# Fitting an antibody to ribosomal protein uS8

The surface this antibody covers on uS8, a small ribosomal subunit protein from Francisella tularensis, is a patch of strands bordered by loops and part of a helix. It offers tyrosine rings, charged side chains and exposed backbone. All structures and binding changes described here come from computation, not measurement.

The target sequence: MSMQDPIADMFTRIRNGLSAEKEFVSVPFSKIKMEIANFLVNEGYIKSCSKGTTSMGHPSIEVELKYHAGAPVIEMIKRVSRPSLRIYKSHADLPKVYGGYGVAIVSTSKGLVSDRKARDLGVGGEIIGYVA

The starting Fv, with its heavy and light variable domains: VH: QVQLVQSGAEVKKPGSSVKVSCKASGYTFTNNVISWVRQAPGQGLEWMGRIFPQFGYTNYAQKFQGRVTITADKSTSTAYMELSSLRSEDTAVYYCARQVLRPGKPLLIDYWGQGTTVTVSS VL: QSVLTQPPSASGTPGQRVTISCSGSSSFMSTRLVNWYQQLPGTAPKLLIYDNNKRPRGVPDRFSGSKSGTSASLAISGLQSEDEADYYCAAPGRGGVSIVFGGGIKLTVL

Here is the predicted structure of the unmutated complex.
């Protein structure tokens, strides 16, 4: 189930929203998901994110999806590390996603950073996912 | 120069499967997307699905979901499309095509394989 | 009904200018870049025009593209016998993952 991996659930909601051409998707709130959403804003993959509330009164993240020329800006979003199998890489072993056109979301001692930023900082970490 | 070379023609019976190969050369295979497009005799072009070879990420057209499987072998720079439960209406030429990633723009098909004719007959 | 609509055929004589059309709904066409593919008889399609009006290297400047409102157009000036082919417009489908092709137009050079 996607609820055994809340980050995979977030990515699935984003993919489904993009496929349905939605302006917004709602994701159940958590601190790590909000950090991921902010990362996606800063990297230019989504337009915005904000804290909100579901119709049931539970906290949510409201993700404003981004499109250009009839296509989603996010062409691919993939969960890598999972609770049952965490994936860690040193800064030297971080992959370039599609030759650098995409990014890896890396959880490091310095926070969530791109693979490029992780290499510049000389830090490794857990690969949360790939986005292109 | 970019080349996409496909496997040869196939004749298949209804209910069987076909697996078409597409060997890429002249570019970095893992940095680009491979799409599959088919063309029934006398008909137009129909997109089937795509693969991002670096990590095996795929998308399939709704019409083919559940019957098509697209894979890639990075070590040989080869993509594969397998179509199962074949019917006579699956008779077509099947093309692989490179879809180039571009900053801030939709993916673009810029090169095509030569095509593979699959004939489904009883 | 097709998302992108093309007439089934067109014709011209050598030296003439012909225009090949591709239309869709306003909501579909207003947001999308349109690409054009040429398919010579018995061959694979070839990219002819991308992003509405750009030519890849190797495509003669007598081929041009434009988009206005609900319609995209491919113009061929100085028509030649080797231009006899099927021409397809294409754009990202709804949700942006798929590619939608027009039905194709058979151009005959008389």
């Amino acid at each position: 189930m996607s609820m055994q991996d809340p980050i995979a659930d977030m990515f699935t909601r984003i993919r489904n929203g993009l496929s349905a051409e939605k302006e917004f998707v709602s994701v159940p709130f958590s601190k790590i998901k909000m950090e991921i959403a902010n990362f996606l804003v800063n990297e230019g993959y989504i337009k915005s994110c904000s804290k909100g509330t579901t119709s049931m009164g539970h906290p949510s993240i409201e993700v404003e999806l981004k499109y250009h020329a009839g296509a989603p800006v996010i062409e691919m979003i993939k969960r890598v590390s999972r609770p049952s199998l965490r994936i860690y890489k040193s800064h030297a072993d971080l992959p370039k996603v599609y030759g650098g056109y995409g990014v890896a979301i890396v959880s490091t001692s310095k926070g969530l950073v791109s693979d490029r930023k992780a290499r510049d900082l000389g830090v490794g970490g857990e690969i949360i996912g790939y986005v292109a | 120069q970019v080349q996409l070379v496909q496997s040869g023609a196939e004749v298949k019976k209804p209910g069987s499967s076909v697996k078409v190969s597409c060997k890429a050369s002249g570019y970095t295979f893992t940095n680009n997307v491979i799409s599959w497009v088919r063309q029934a005799p006398g008909q137009g072009l129909e997109w089937m699905g795509r693969i991002f070879p670096q990590f095996g990420y795929t998308n399939y057209a709704q019409k083919f979901q559940g019957r098509v499987t697209i894979t890639a072998d990075k070590s040989t720079s080869t993509a594969y499309m397998e179509l199962s439960s074949l019917r006579s209406e699956d008779t077509a030429v099947y093309y692989c095509a490179r879809q180039v990633l571009r900053p801030g723009k939709p993916l673009l098909i810029d090169y095509w394989g030569q095509g593979t004719t699959v004939t489904v007959s009883s | 009904q097709s998302v992108l609509t093309q007439p089934p055929s067109a014709s011209g004589t050598p030296g003439q200018r012909v225009t090949i059309s591709c239309s869709g709904s306003s909501s579909f066409m207003s947001t999308r870049l349109v690409n054009w593919y040429q398919q010579l008889p018995g061959t694979a399609p070839k990219l002819l025009i991308y992003d509405n009006n750009k030519r890849p290297r190797g495509v003669p400047d007598r081929f041009s593209g434009s988009k206005s409102g609900t319609s995209a157009s491919l113009a061929i000036s100085g028509l030649q016998s080797e231009d006899e082919a099927d021409y397809y417009c294409a754009a990202p489908g709804r949700g942006g993952v798929s590619i939608v092709f027009g039905g194709g137009i058979k151009l005959t050079v008389l």

Numbering runs sequentially along each chain instead of following an antibody scheme. Each trial modifies the incumbent, the best design so far.

## The heavy loops and CDR-L1

Heavy Q54 hydrogen-bonds to the backbone of target K96 and Y98, while heavy F55 lies against target K78, V97, Y98 and Y130. Heavy G104 bonds through its backbone to target H68, and heavy P106 rests on target A69 and A71. Could heavy Q54I+F55W+G104R+P106M give a tighter hold? No, the predicted hold is far looser, and the starting design stays. The variant cannot be placed reliably on the target, so no contacts explain the loss.

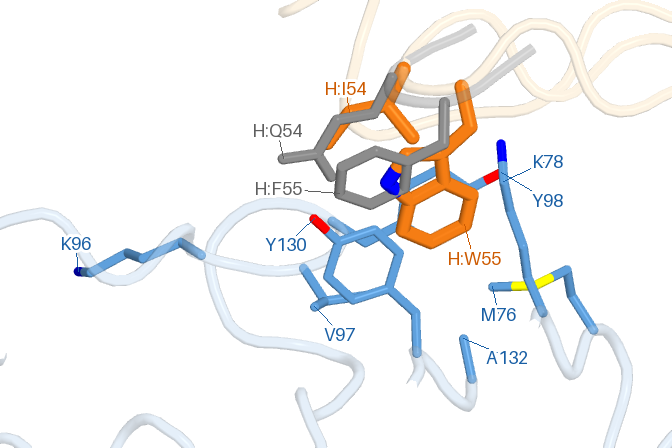
Heavy F55W and Q54I near target K78, K96, V97, Y98 and Y130, with old side chains gray, new ones orange and target residues blue. Here and below, any dashes link polar atoms that lie close in one sampled model; only those that persist from model to model count as bonds in the text.

Light T31 shares a backbone-to-backbone hydrogen bond with target G70. How would you describe the impact of light T31K? Slightly positive, the prediction suggests, and it carries forward. Lysine makes the same bond, which leaves the small gain unexplained.

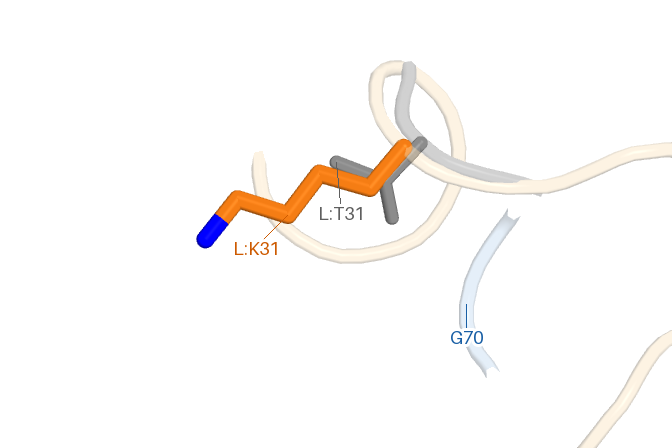
Light T31K beside target G70.

Heavy N31 touches target Y98 and bonds to the target G99 backbone; heavy F52 meets target E75, M76 and Y98. Relative to the incumbent, is heavy N31D+F52M tighter or looser? Slightly tighter, as modelled, and both substitutions are kept. Aspartate preserves the asparagine's contacts. Methionine gives up target E75 but adds a bond from its backbone to target Y98, while heavy P103 loses target Y101. The flexible side chain may let the loop settle better.

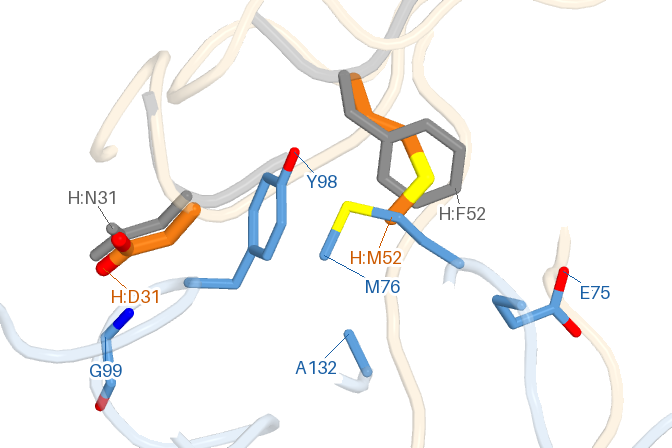
Heavy F52M and N31D with target E75, M76, Y98 and G99.

Heavy D31 now holds target Y98 and G99, and heavy G104 still bonds to target H68. Does heavy D31V+G104Y improve binding? No, predicted binding worsens, and the pair is dropped. Tyrosine keeps the backbone bond, but valine touches target G99 without hydrogen-bonding to it, and light R94 loses a salt bridge to target E21. Those polar losses could matter, as could losing glycine's flexibility.

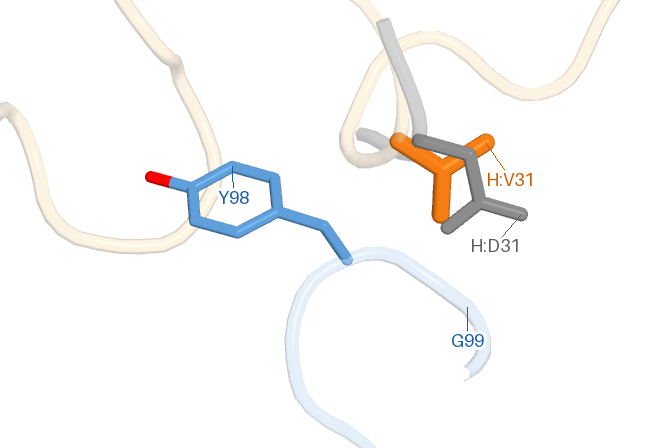
Heavy D31V against target Y98 and G99.

Heavy T30 only grazes target Y98, and light K31 bonds to target G70. What do heavy T30S + light K31T do to binding strength? Computed strength is essentially unaffected, so the incumbent stands. Both positions keep their contacts. A backbone bond needs no particular side chain, and the lysine's earlier advantage looks marginal.

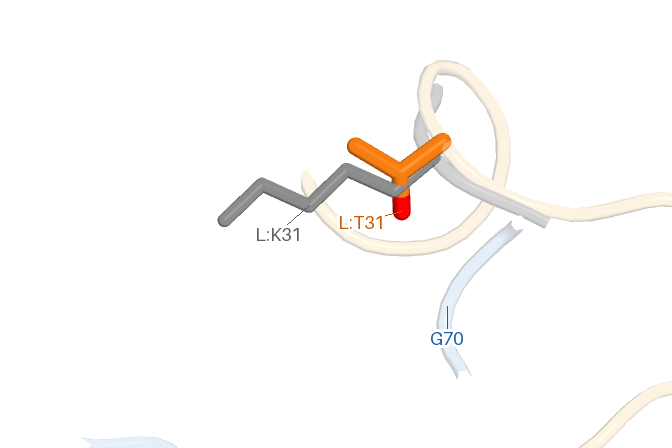
Light K31T beside target G70.

## Around the target's strands and Y98

Heavy F55 nestles among target M76, K78, V97, Y98 and Y130, and heavy Y57 bonds to target R15 and touches M76. Heavy R102 skims target Y101; light R32 forms a salt bridge with target E21. Is heavy F55M+Y57D+R102I + light R32L an improvement or a regression? Neither: it is predicted to perform on par, and is not kept. The R15 bond and that salt bridge disappear, but backbone bonds form from heavy M55 to target K78 and Y98, and from light G95 to target S19. Gains and losses may cancel.

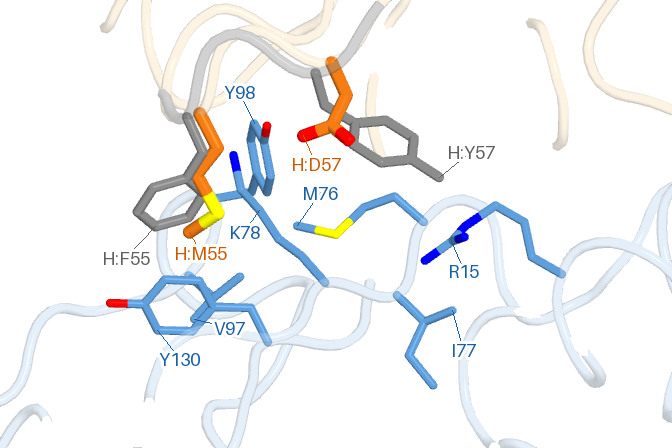
Heavy F55M and Y57D among target R15, M76, K78, V97, Y98 and Y130.

Heavy D31 contacts target Y98 and G99. Could reverting it, with heavy D31N, tighten the hold? No, the modelled hold stays similar, and aspartate remains. Asparagine makes the same contacts, so the charge seems unimportant. By inference, heavy F52M is the likelier source of the earlier paired gain.

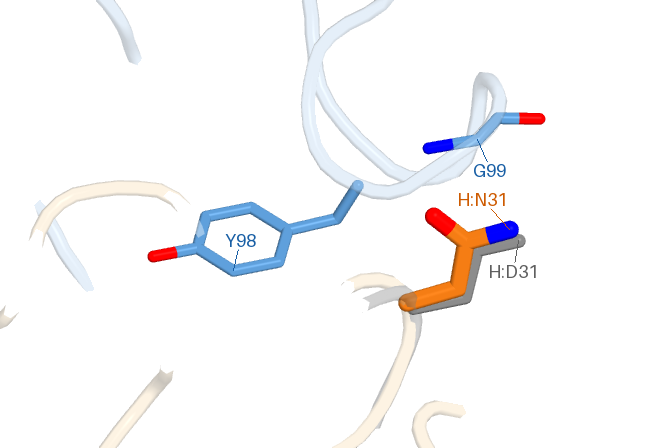
Heavy D31N with target Y98 and G99.

Heavy D31 and M52 both engage target Y98, heavy G104 bonds to target H68, and light P92 brushes target A69 and G70. What is the impact of heavy D31N+M52F+G104D + light P92S? Negative, by prediction, so the incumbent stays. Phenylalanine regains target E75 but lacks the backbone bond to Y98, and light R94 lets go of target E21. Heavy N31 and D104 keep their positions' bonds, and serine makes only faint contact. The reversion at heavy 31 is neutral alone, so suspicion falls on the other three.

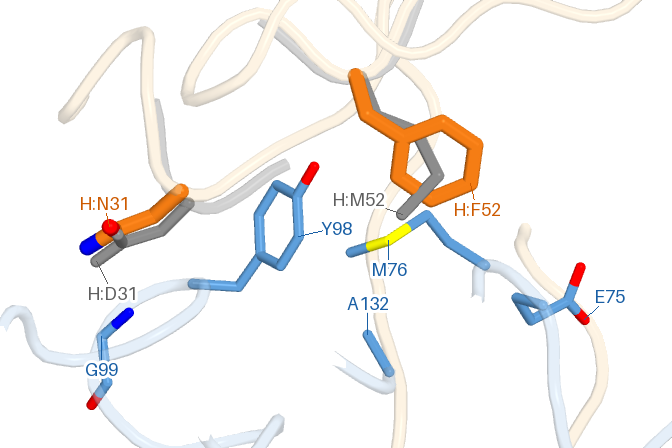
Heavy M52F and D31N near target E75, M76, Y98 and G99.

## CDR-L3 and CDR-H3

Light P92 makes only glancing contact with target A69 and G70. Is light P92R a tighter or looser binder than the incumbent? Tighter, as computed, and it becomes the incumbent. Arginine lies against target A71 and forms a salt bridge with target E75. Its length and positive charge probably let it reach a carboxylate that proline cannot use.

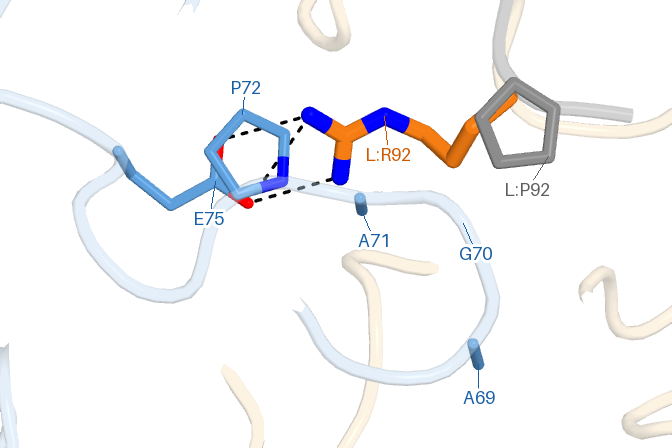
Light P92R with target A69, G70, A71, P72 and E75.

Heavy I34, V100 and L108 have no lasting target contact, and heavy R102 just reaches target Y101. Does heavy I34M+V100E+R102K+L108V improve binding? Yes, predicted binding improves, and all four carry forward. None gains a contact itself. Elsewhere, the heavy F55 backbone bonds to target K78, while several contacts vanish, including the bond from heavy G104 to target H68. The loops may have shifted, but the contacts give no clear explanation.

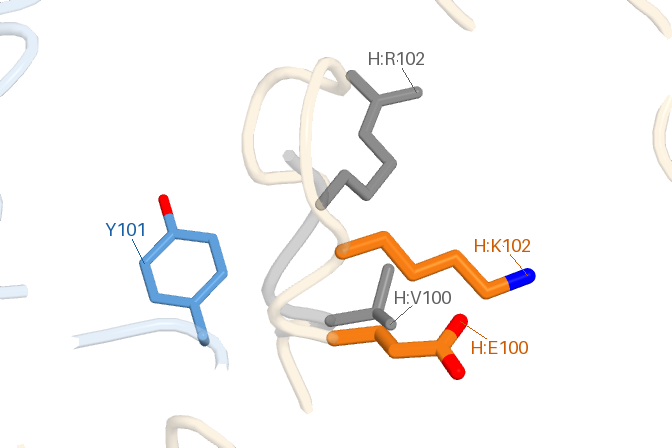
Heavy R102K and V100E near target Y101.

## CDR-H2 and the light-chain rim

Heavy Q54 bonds to the backbone of target K96 and Y98, and heavy Y57 to target R15. How does heavy Q54T+Y57V affect binding strength? Predicted strength decreases, and the pair is discarded. Threonine still touches target Y98 and valine target M76, but those hydrogen bonds are gone, along with that of heavy F55 to target K78. Threonine is probably too short, and valine has no hydroxyl to offer.

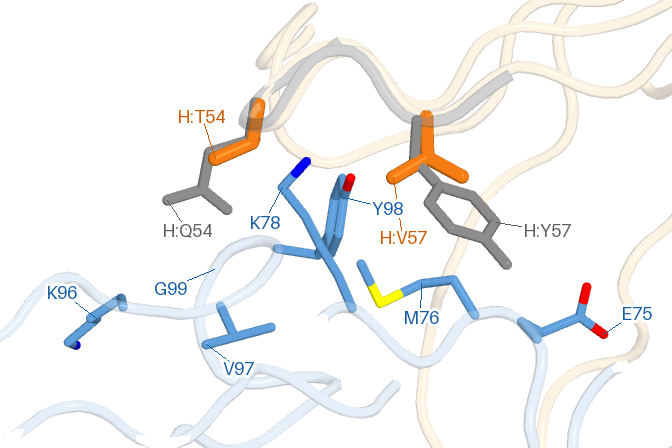
Heavy Y57V and Q54T with target M76, K78, K96 and Y98.

Light V97 has no steady partner on the target. Is light V97T an improvement or a regression? Neither; it is modelled on par, and valine stays. Similarly sized threonine finds no partner either, which may be why its polarity matters little.

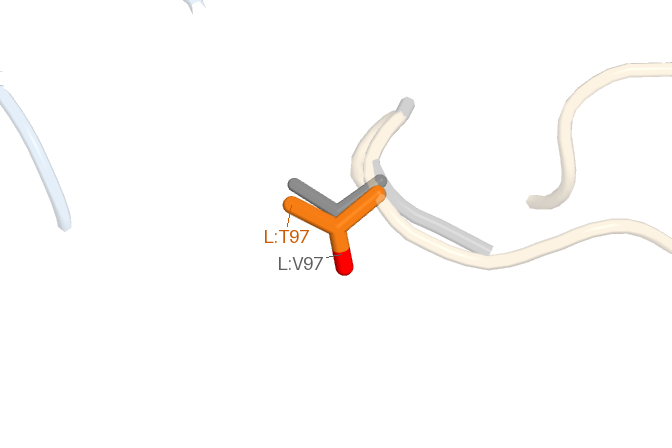
Light V97T, with no target residue close enough to draw.

Heavy Y57 bonds to target R15 and leans on target M76. Could heavy Y57W give a tighter hold? No, the expected hold is similar, and tyrosine remains. Tryptophan spreads across target M76, K78, Y98 and Y130 but loses the R15 bond. Hydrogen bonds from heavy R50 to target E75 and heavy F55 to target K78 also go. Broader contact seems only to offset those losses.

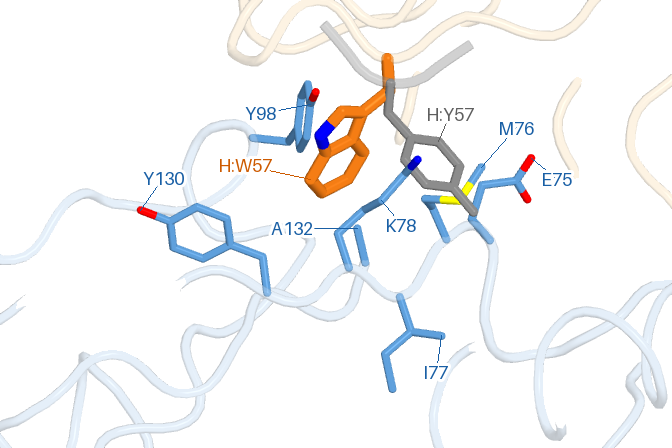
Heavy Y57W among target M76, K78, Y98 and Y130.

## CDR-H3 and its neighbors

Heavy L101 sits against target Y98 and Y101. Light K31 bonds to target G70, light G96 skirts target A71 and P72, and light I99 makes no stable contact. How would you describe the impact of heavy L101F + light K31R+G96S+I99V? Negative, according to the prediction, and none is kept. Phenylalanine adds contact with target E75, and arginine a salt bridge to target E21. However, heavy F55 loses its bond to target K78, and heavy P103 leaves target Y101. Added bulk may displace neighbors, though no single substitution can be blamed.

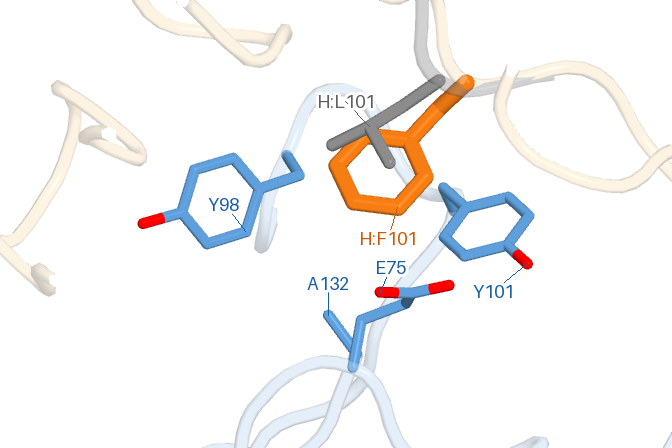
Heavy L101F with target E75, Y98 and Y101.

Heavy Q99 does not consistently touch the target. Is heavy Q99G tighter or looser than the incumbent? Neither; computed affinity is about equal, and glutamine stays. Glycine makes no contact either. Heavy F55 and L107 ease away from target K78 and E75, respectively, apparently at little cost.

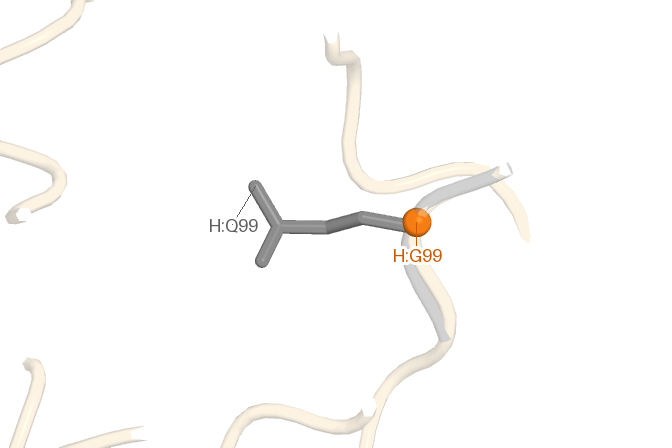
Heavy Q99G, with no target residue near enough to show.

Heavy K105 also lacks a persistent target contact. Does heavy K105Q improve binding? No, it is predicted to be roughly neutral, and lysine stays. Glutamine likewise finds no partner. Heavy F55 loses its bond to target K78 here too, suggesting that this bond alone decides little.

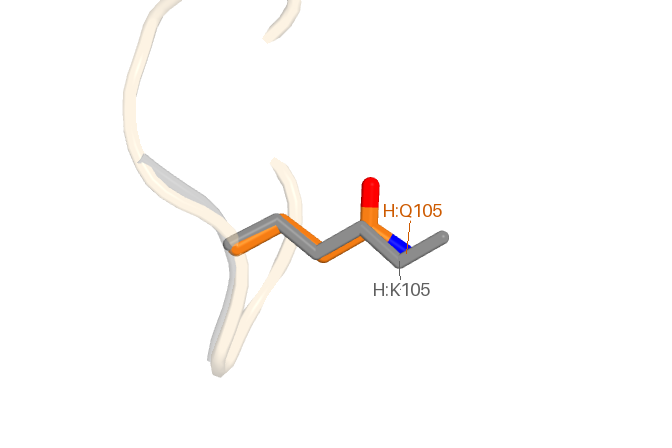
Heavy K105Q, with no target residue within drawing range.

## What uS8 wants from a binder

The best design carries heavy N31D+I34M+F52M+V100E+R102K+L108V and light T31K+P92R. It is predicted to bind far better than the start, with a confidently modelled interface.

Its sequence: VH: QVQLVQSGAEVKKPGSSVKVSCKASGYTFTDNVMSWVRQAPGQGLEWMGRIMPQFGYTNYAQKFQGRVTITADKSTSTAYMELSSLRSEDTAVYYCARQELKPGKPLVIDYWGQGTTVTVSS VL: QSVLTQPPSASGTPGQRVTISCSGSSSFMSKRLVNWYQQLPGTAPKLLIYDNNKRPRGVPDRFSGSKSGTSASLAISGLQSEDEADYYCAARGRGGVSIVFGGGIKLTVL

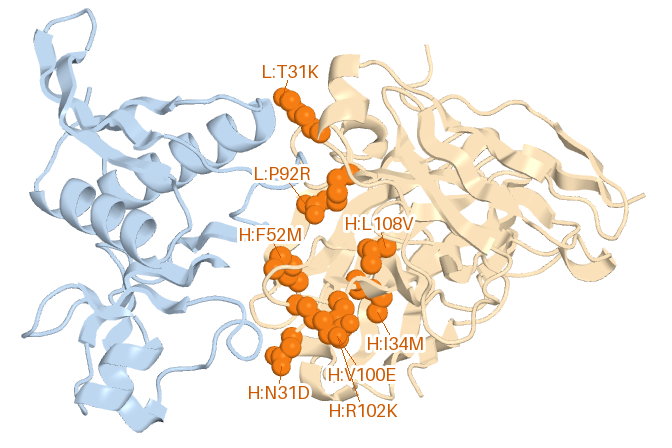
The final complex, with the target pale blue, the binder pale orange and side chains that differ from the start as orange spheres.

The predictions favor positive charge facing the target's glutamates: heavy R50 and light R92 at target E75, and light R32 at target E21. Light P92R is the clearest gain from a single substitution.

Around target M76, Y98, Y101 and Y130, they favor hydrophobic side chains, namely heavy M52, F55, L101 and P103, interspersed with hydrogen-bonding ones. That means glutamine at heavy 54, aspartate or asparagine at heavy 31, and tyrosine at heavy 57, where tryptophan does about as well. Light 31 and 95 contribute through their backbones.

The predictions lean against shortening heavy Q54, putting valine at heavy 31 or replacing heavy G104, although each appears only alongside other substitutions. They also give no reason to add bulk simply for more contact, since a larger ring can cost neighboring interactions.